# Side-chain choices in a minibinder for a tRNA methyltransferase

Our target was a bacterial tRNA (guanosine(18)-2'-O)-methyltransferase.

Target sequence: MRKLVGAERIERWAKYRPPHRFPIAAVLDNIRSAYNVGAMFRTAECAYIAKLVLCGITARPPHRKVEKTALGTTQRVPWEYFADTLDAVRHLKEHGWTVAALEITDESVPIQTVQRTHFPLALVIGNEVTGVDDRVLAASDIVLEIPQFGEKESLNVAVAFGVALYLLLEKVR

Starting minibinder sequence: MKFEDHPEELQELARQVARLIETAERTGKFIDGDVIFLFWWHRHIMNGHPLTKHERDVLAARIERLVRKGQ

Backbone model:
Amino acid sequence: MRKLVGAERIERWAKYRPPHRFPIAAVLDNIRSAYNVGAMFRTAECAYIAKLVLCGITARPPHRKVEKTALGTTQRVPWEYFADTLDAVRHLKEHGWTVAALEITDESVPIQTVQRTHFPLALVIGNEVTGVDDRVLAASDIVLEIPQFGEKESLNVAVAFGVALYLLLEKVR
Amino acid sequence: MKFEDHPEELQELARQVARLIETAERTGKFIDGDVIFLFWWHRHIMNGHPLTKHERDVLAARIERLVRKGQ
């Protein structure tokens, strides 16, 4: 048994990579940490999603801290910027996306209940402290949660992003 | 399952999606979510993935709307 490295991994992934990015976008609603933004770029490229939508205070490429954790993926993942997250959500809905907020609320449903008919899907990831903006929640078509089973209230935002993307991928891959 | 193993109704939906893809490429008029929808569903059906009745109904309704848009 031998670990695959470098180009061997890229060749492995090329076997399974579709000709077009998966029908998933992610909206970064005022993400505070530029290091988290870079990690999300890297995750978005690994998951081969259609685009990132960077909103409000969310750091944009080029940015030293973003590039440090993105490891070149800011050059691969399509992205765009909106000063107001609500404008981004309205734009996506007008452009044929179902908008799903990732948040734990009294109306949220498990992310596993998402169906193929909900795609193309734009997933909103909220601020590390305040979560997804209340106006954005109200404008979302669905509110999704990652079920928690332990005695911890929430995942780190970059970790939650990775878990959510790969759960959504199981619906469309 | 191969494409030709699908019911005839599903094969017709796939042909309609292919025609809409051609229209989108020729005119540039479709918005990005609709283009992504067309490519993904076309690939999904062509790879032989089964669709539920609900999925077929949603697909057909969105195709009908896109046909009107592309006129």

Every structure and every verdict on binding here came from a computed prediction, with nothing measured.

## 1. D34N and E55N

With the starting design as our reference, the first variant combined D34N and E55N, and predicted binding was weaker. The binder's D34, in helix 2, had only grazed target H95 and G96, while its E55, in helix 3, had formed a salt bridge with target R116 and rested against T117. Losing that charge pair was a plausible cause, but the variant had no reliable pose, and both residues had changed at once.

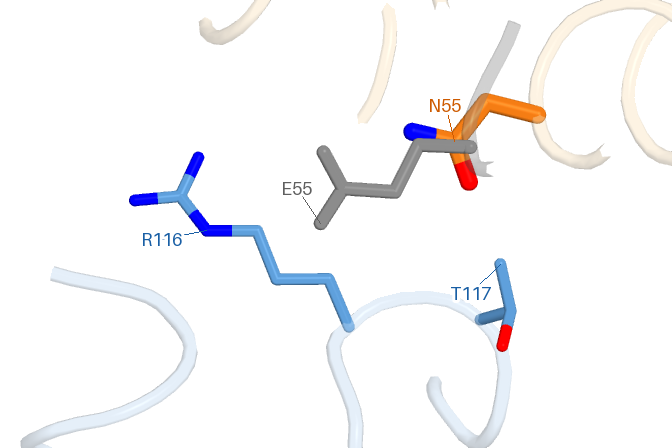
E55N beside target R116 and T117, with the old side chain gray, the new one orange and target residues blue. Each close-up shows one of several predicted models, with close polar atoms joined by dashes; the text counts only contacts that most of the models share.

## 2. F37N

F37N was predicted to be harmful. In the reference, this helix 2 phenylalanine lay against target P120. The new complex could not be placed with confidence, but a small polar amide would presumably cover a proline ring less well.

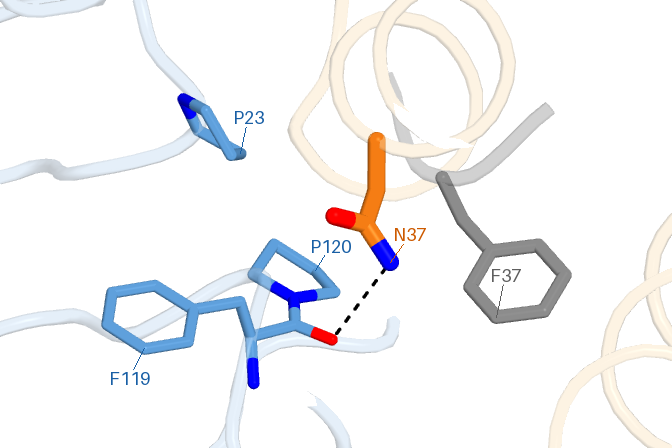
F37N with target P23, F119 and P120.

## 3. D32Y and F39V

Next came D32Y with F39V, both in helix 2, and computed binding went down. Binder D32 had made a salt bridge to target K51 and a hydrogen bond to W97, and binder F39 had leaned on target H20. One substitution removed a charge and the other a ring; with both changed and the pose uncertain, neither could be singled out.

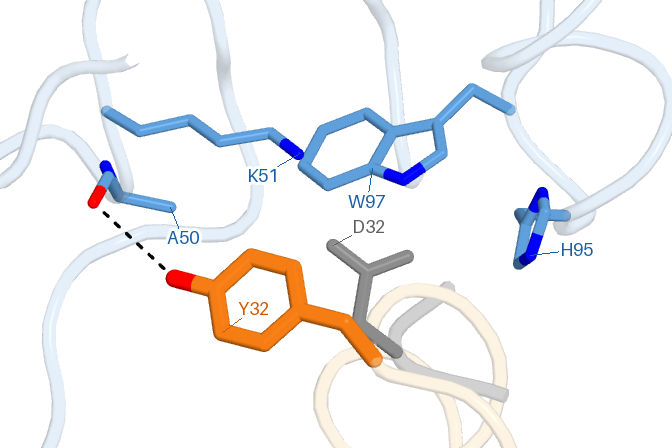
D32Y with target A50, K51, H95 and W97.

## 4. R62E

Reversing a helix 3 charge with R62E was predicted to diminish binding. The arginine had hydrogen-bonded to the backbone of target G96. Glutamate cannot donate such a bond, which may have mattered, though no dependable structure showed what it did instead.

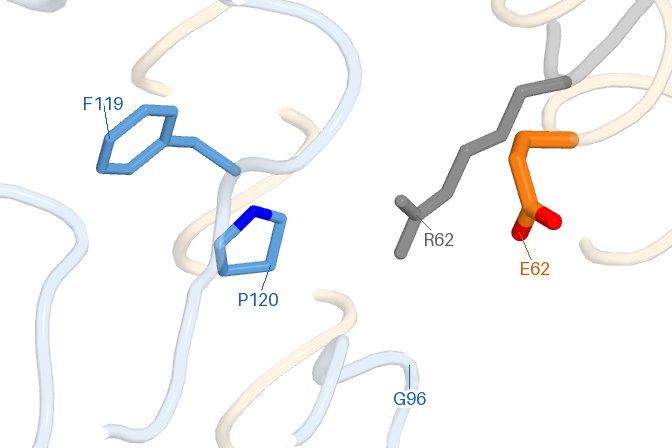
R62E near target G96, F119 and P120.

## 5. G33N

With G33N, predicted binding was weaker. This helix 2 glycine had come close enough to target H95 for their backbones to share a hydrogen bond. The variant's placement was unresolved, but an added side chain could have crowded that approach.

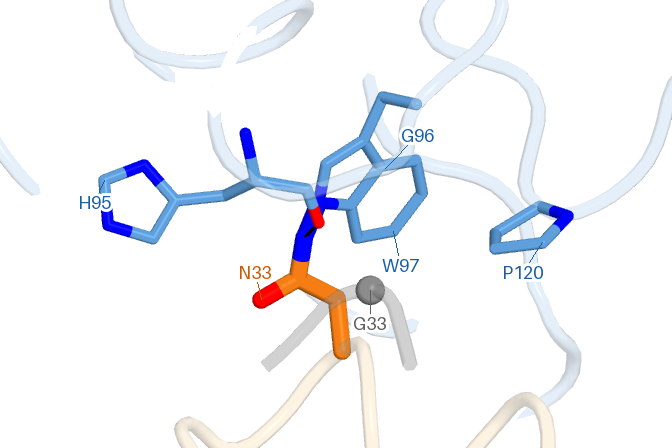
G33N among target H95, G96, W97 and P120.

## 6. D34V

Computed binding fell with D34V, and no trustworthy pose emerged. The binder's aspartate had merely brushed target H95 and G96, so its contacts did not explain the result. It did caution us against blaming the first variant entirely on E55N.

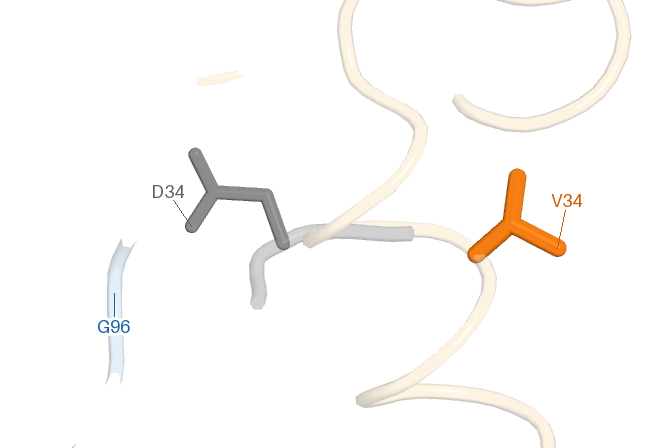
D34V laid onto the earlier design's pose, near target G96.

## 7. G33S

G33S was predicted to be harmful, and it left the binding geometry uncertain. Serine is a very modest addition to glycine, so the backbone contact with target H95 apparently left little room to spare.

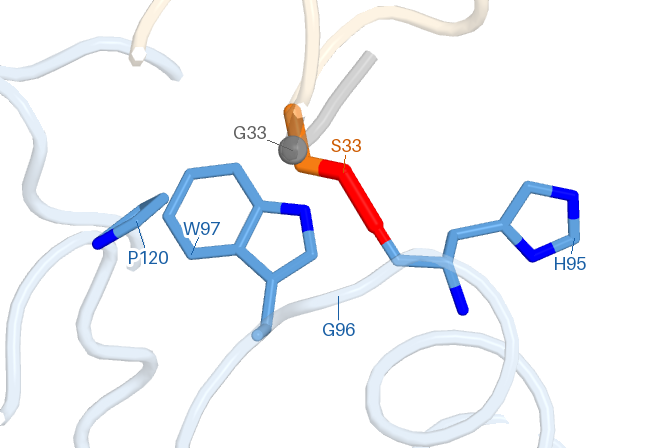
G33S with target H95, G96, W97 and P120.

## 8. D32K

For D32K, computed binding went down. The binder's aspartate had engaged target K51 and W97, and the substitution replaced it with a positive charge. Repulsion from target K51 was a reasonable inference, although there was no firm pose to check it against.

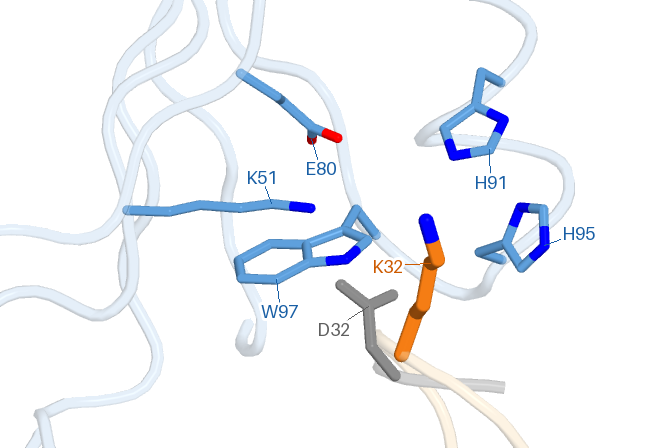
D32K with target K51, E80, H91, H95 and W97.

## 9. D32P and G33P

Two prolines, D32P and G33P, were predicted to diminish binding, and gave no convincing complex. The pair removed both the acid that met target K51 and the glycine that approached target H95. Proline also lacks a backbone NH and can distort a helix, so several explanations remained open.

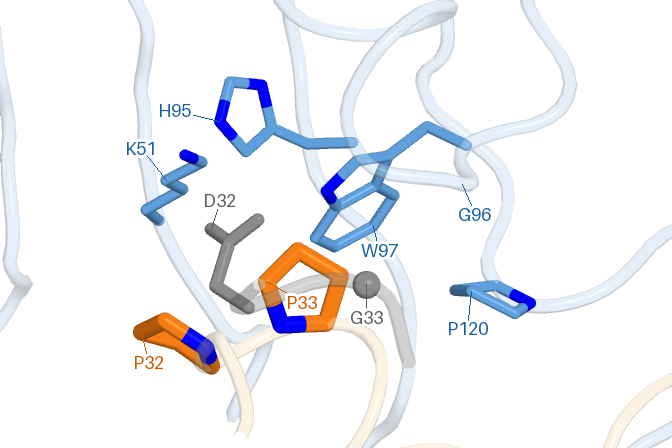
D32P and G33P beside target K51, H95, G96, W97 and P120.

## 10. W40K

Predicted binding was weaker with W40K. The helix 2 tryptophan had nestled against target P23, R116 and V172 and hydrogen-bonded to the V172 backbone. Lysine's contacts could not be established, but it probably offered too little nonpolar surface, along with an unwelcome positive charge near target R116.

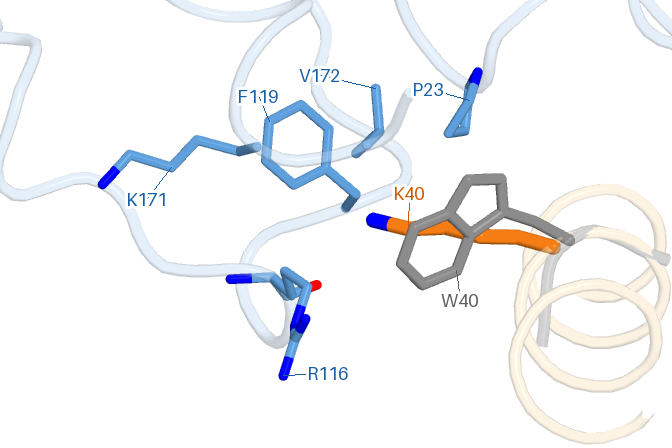
W40K laid onto the earlier design's pose, with target P23, R116, F119, K171 and V172.

## 11. G33Q

G33Q lowered computed binding and produced no reliable pose. Glutamine thus joined asparagine and serine as single replacements that fared worse than glycine, consistent with a tight backbone approach to target H95. The starting design was still our reference.

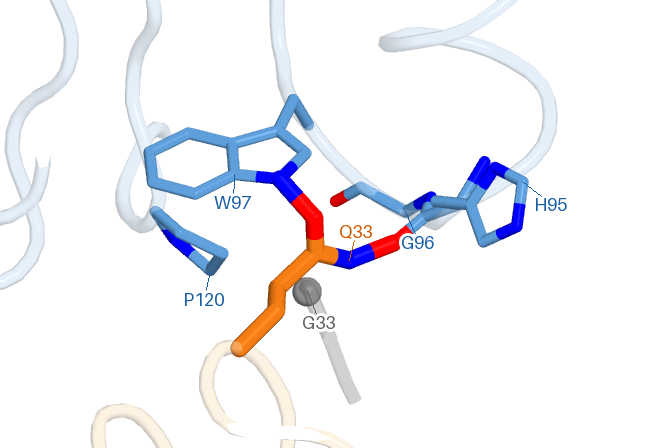
G33Q near target H95, G96, W97 and P120.

## 12. D32E

D32E was predicted to boost binding greatly. Glutamate kept the salt bridge to target K51 and the hydrogen bond to W97, and it now also pressed against that tryptophan. Its extra methylene seemed to supply reach and packing while preserving the charge that tyrosine, lysine and proline had removed.

Elsewhere, binder I36 gained contact with target P120 as binder F37 lost it, and the binder's H44 and P50 lost their hydrogen bonds to target R116. This variant became the reference.

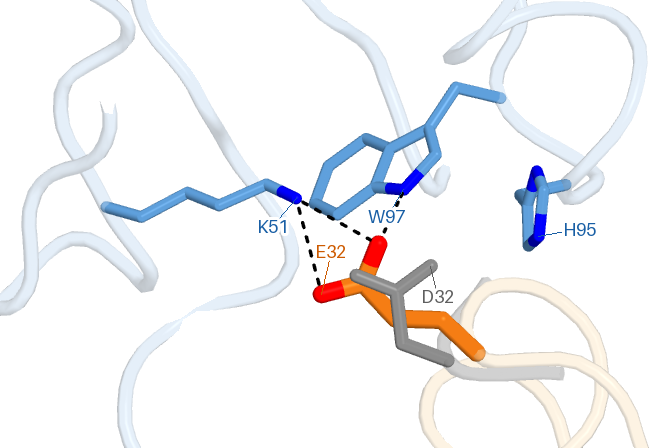
D32E with target K51, H95 and W97.

## 13. W41E

With W41E, computed binding dropped sharply. This helix 2 tryptophan had lain against target R116. You might expect an acid to suit an arginine, but no credible pose emerged, suggesting that the broad aromatic surface mattered more here than an opposite charge.

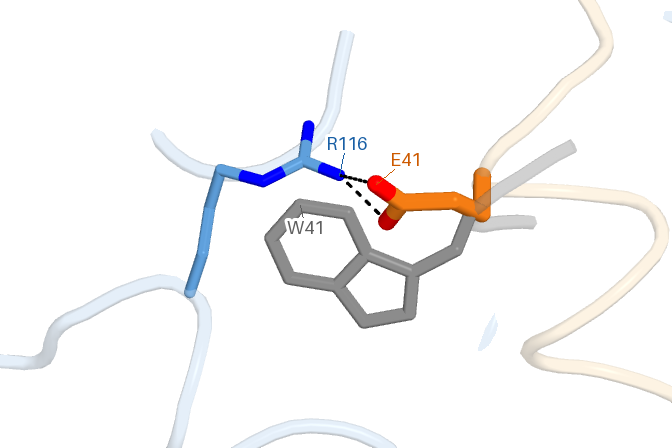
W41E beside target R116.

## 14. I31E and P50E

Two loop substitutions, I31E and P50E, were together predicted to be harmful. Binder E31 kept isoleucine's contact with target H95 and added a hydrogen bond to it. Binder E50 just grazed target R116, where proline had held no steady contact. The binder's F37 and R62 also regained their contacts with target P120 and G96, respectively.

Those gains did not explain the decline; perhaps partly burying a charge or loosening a loop carried a cost. Neither substitution was kept.

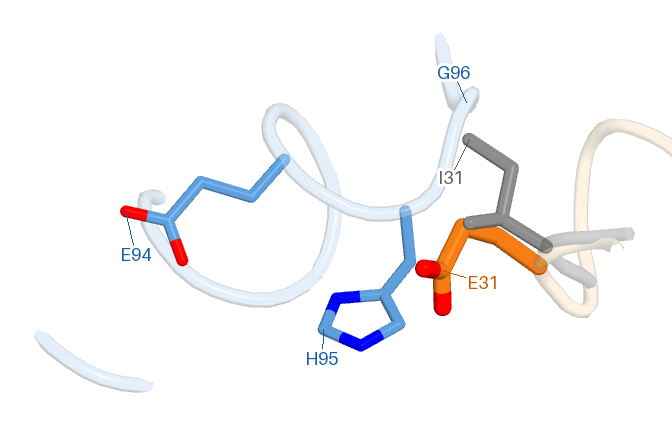
I31E near target E94, H95 and G96.

## 15. F39H

Predicted binding was stronger with F39H. Like phenylalanine, histidine rested against target H20, but it also formed a hydrogen bond to it. A flat ring with polar atoms seemed to suit this partner, and the earlier valine had offered neither feature. F39H joined D32E in the reference.

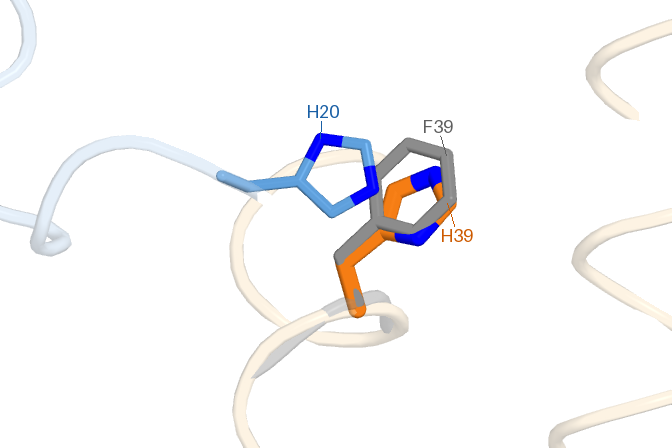
F39H beside target H20.

## 16. W40F and H44L

Computed binding went up when W40F and H44L were made together in helix 2. Binder F40 gave up tryptophan's hydrogen bond but kept its packing with target P23, R116 and V172, and added F119. Binder L44 lay against target R116, as histidine had.

Nearby, binder W41 reached target T117, while binder R43 gained contact with target F22 and a hydrogen bond to the V172 backbone. The helix may have settled more snugly, though neither substitution could take sole credit. Both were carried forward.

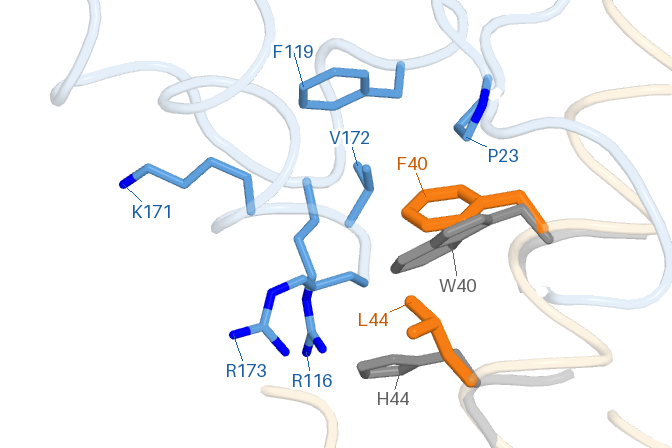
W40F and H44L with target P23, R116, F119, K171, V172 and R173.

## 17. R43M

R43M was predicted to be very harmful. The helix 2 arginine had stretched across target P18 and F22 and hydrogen-bonded to the V172 backbone, whereas methionine scarcely reached V172. The site appeared to need both arginine's length and its hydrogen-bonding tip, and the reference stayed unchanged.

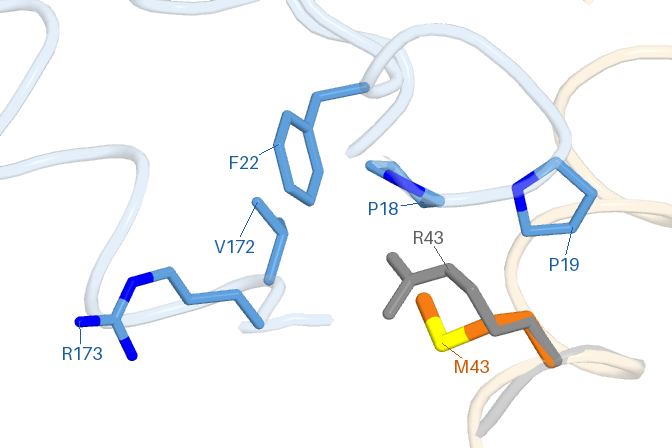
R43M with target P18, P19, F22, V172 and R173.

## What the predictions favored

The best design overall was variant 16, carrying D32E, F39H, W40F and H44L, with far stronger predicted binding than the start.

Its sequence: MKFEDHPEELQELARQVARLIETAERTGKFIEGDVIFLHFWHRLIMNGHPLTKHERDVLAARIERLVRKGQ

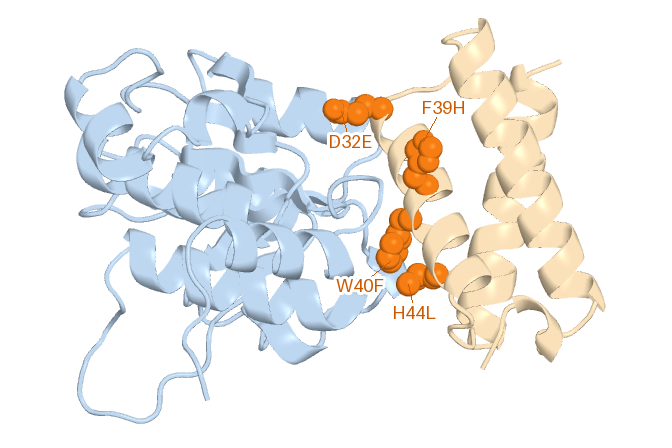
The whole final complex, with the target pale blue, the binder pale orange and side chains that differ from the start as orange spheres.

So what did this target want? Binder helix 2 carried most of the modelled interface. The predictions favored an acid at binder position 32, preferably glutamate, facing target K51 and W97, followed by glycine for the backbone approach to target H95. Binder I36 supplied nonpolar contact with target P23, W97 and P120, and a histidine at binder position 39 suited target H20.

Further along, they favored the binder's aromatic F40 and W41 and its nonpolar L44 around target R116, with an arginine at binder position 43 spanning target P18, F22 and V172. From helix 3, binder E55 paired with target R116 and binder V58 met target T117. In the loops, the binder's I31 and P50 were preferred to a pair of glutamates.

The predictions argued against replacing the binder's D34, F37 or R62 with the residues tried, even though none held a steady contact in the final model. They also disfavored a side chain at binder position 33, lysine at 32 or 40 and, most strongly, trading W41 for glutamate or R43 for methionine.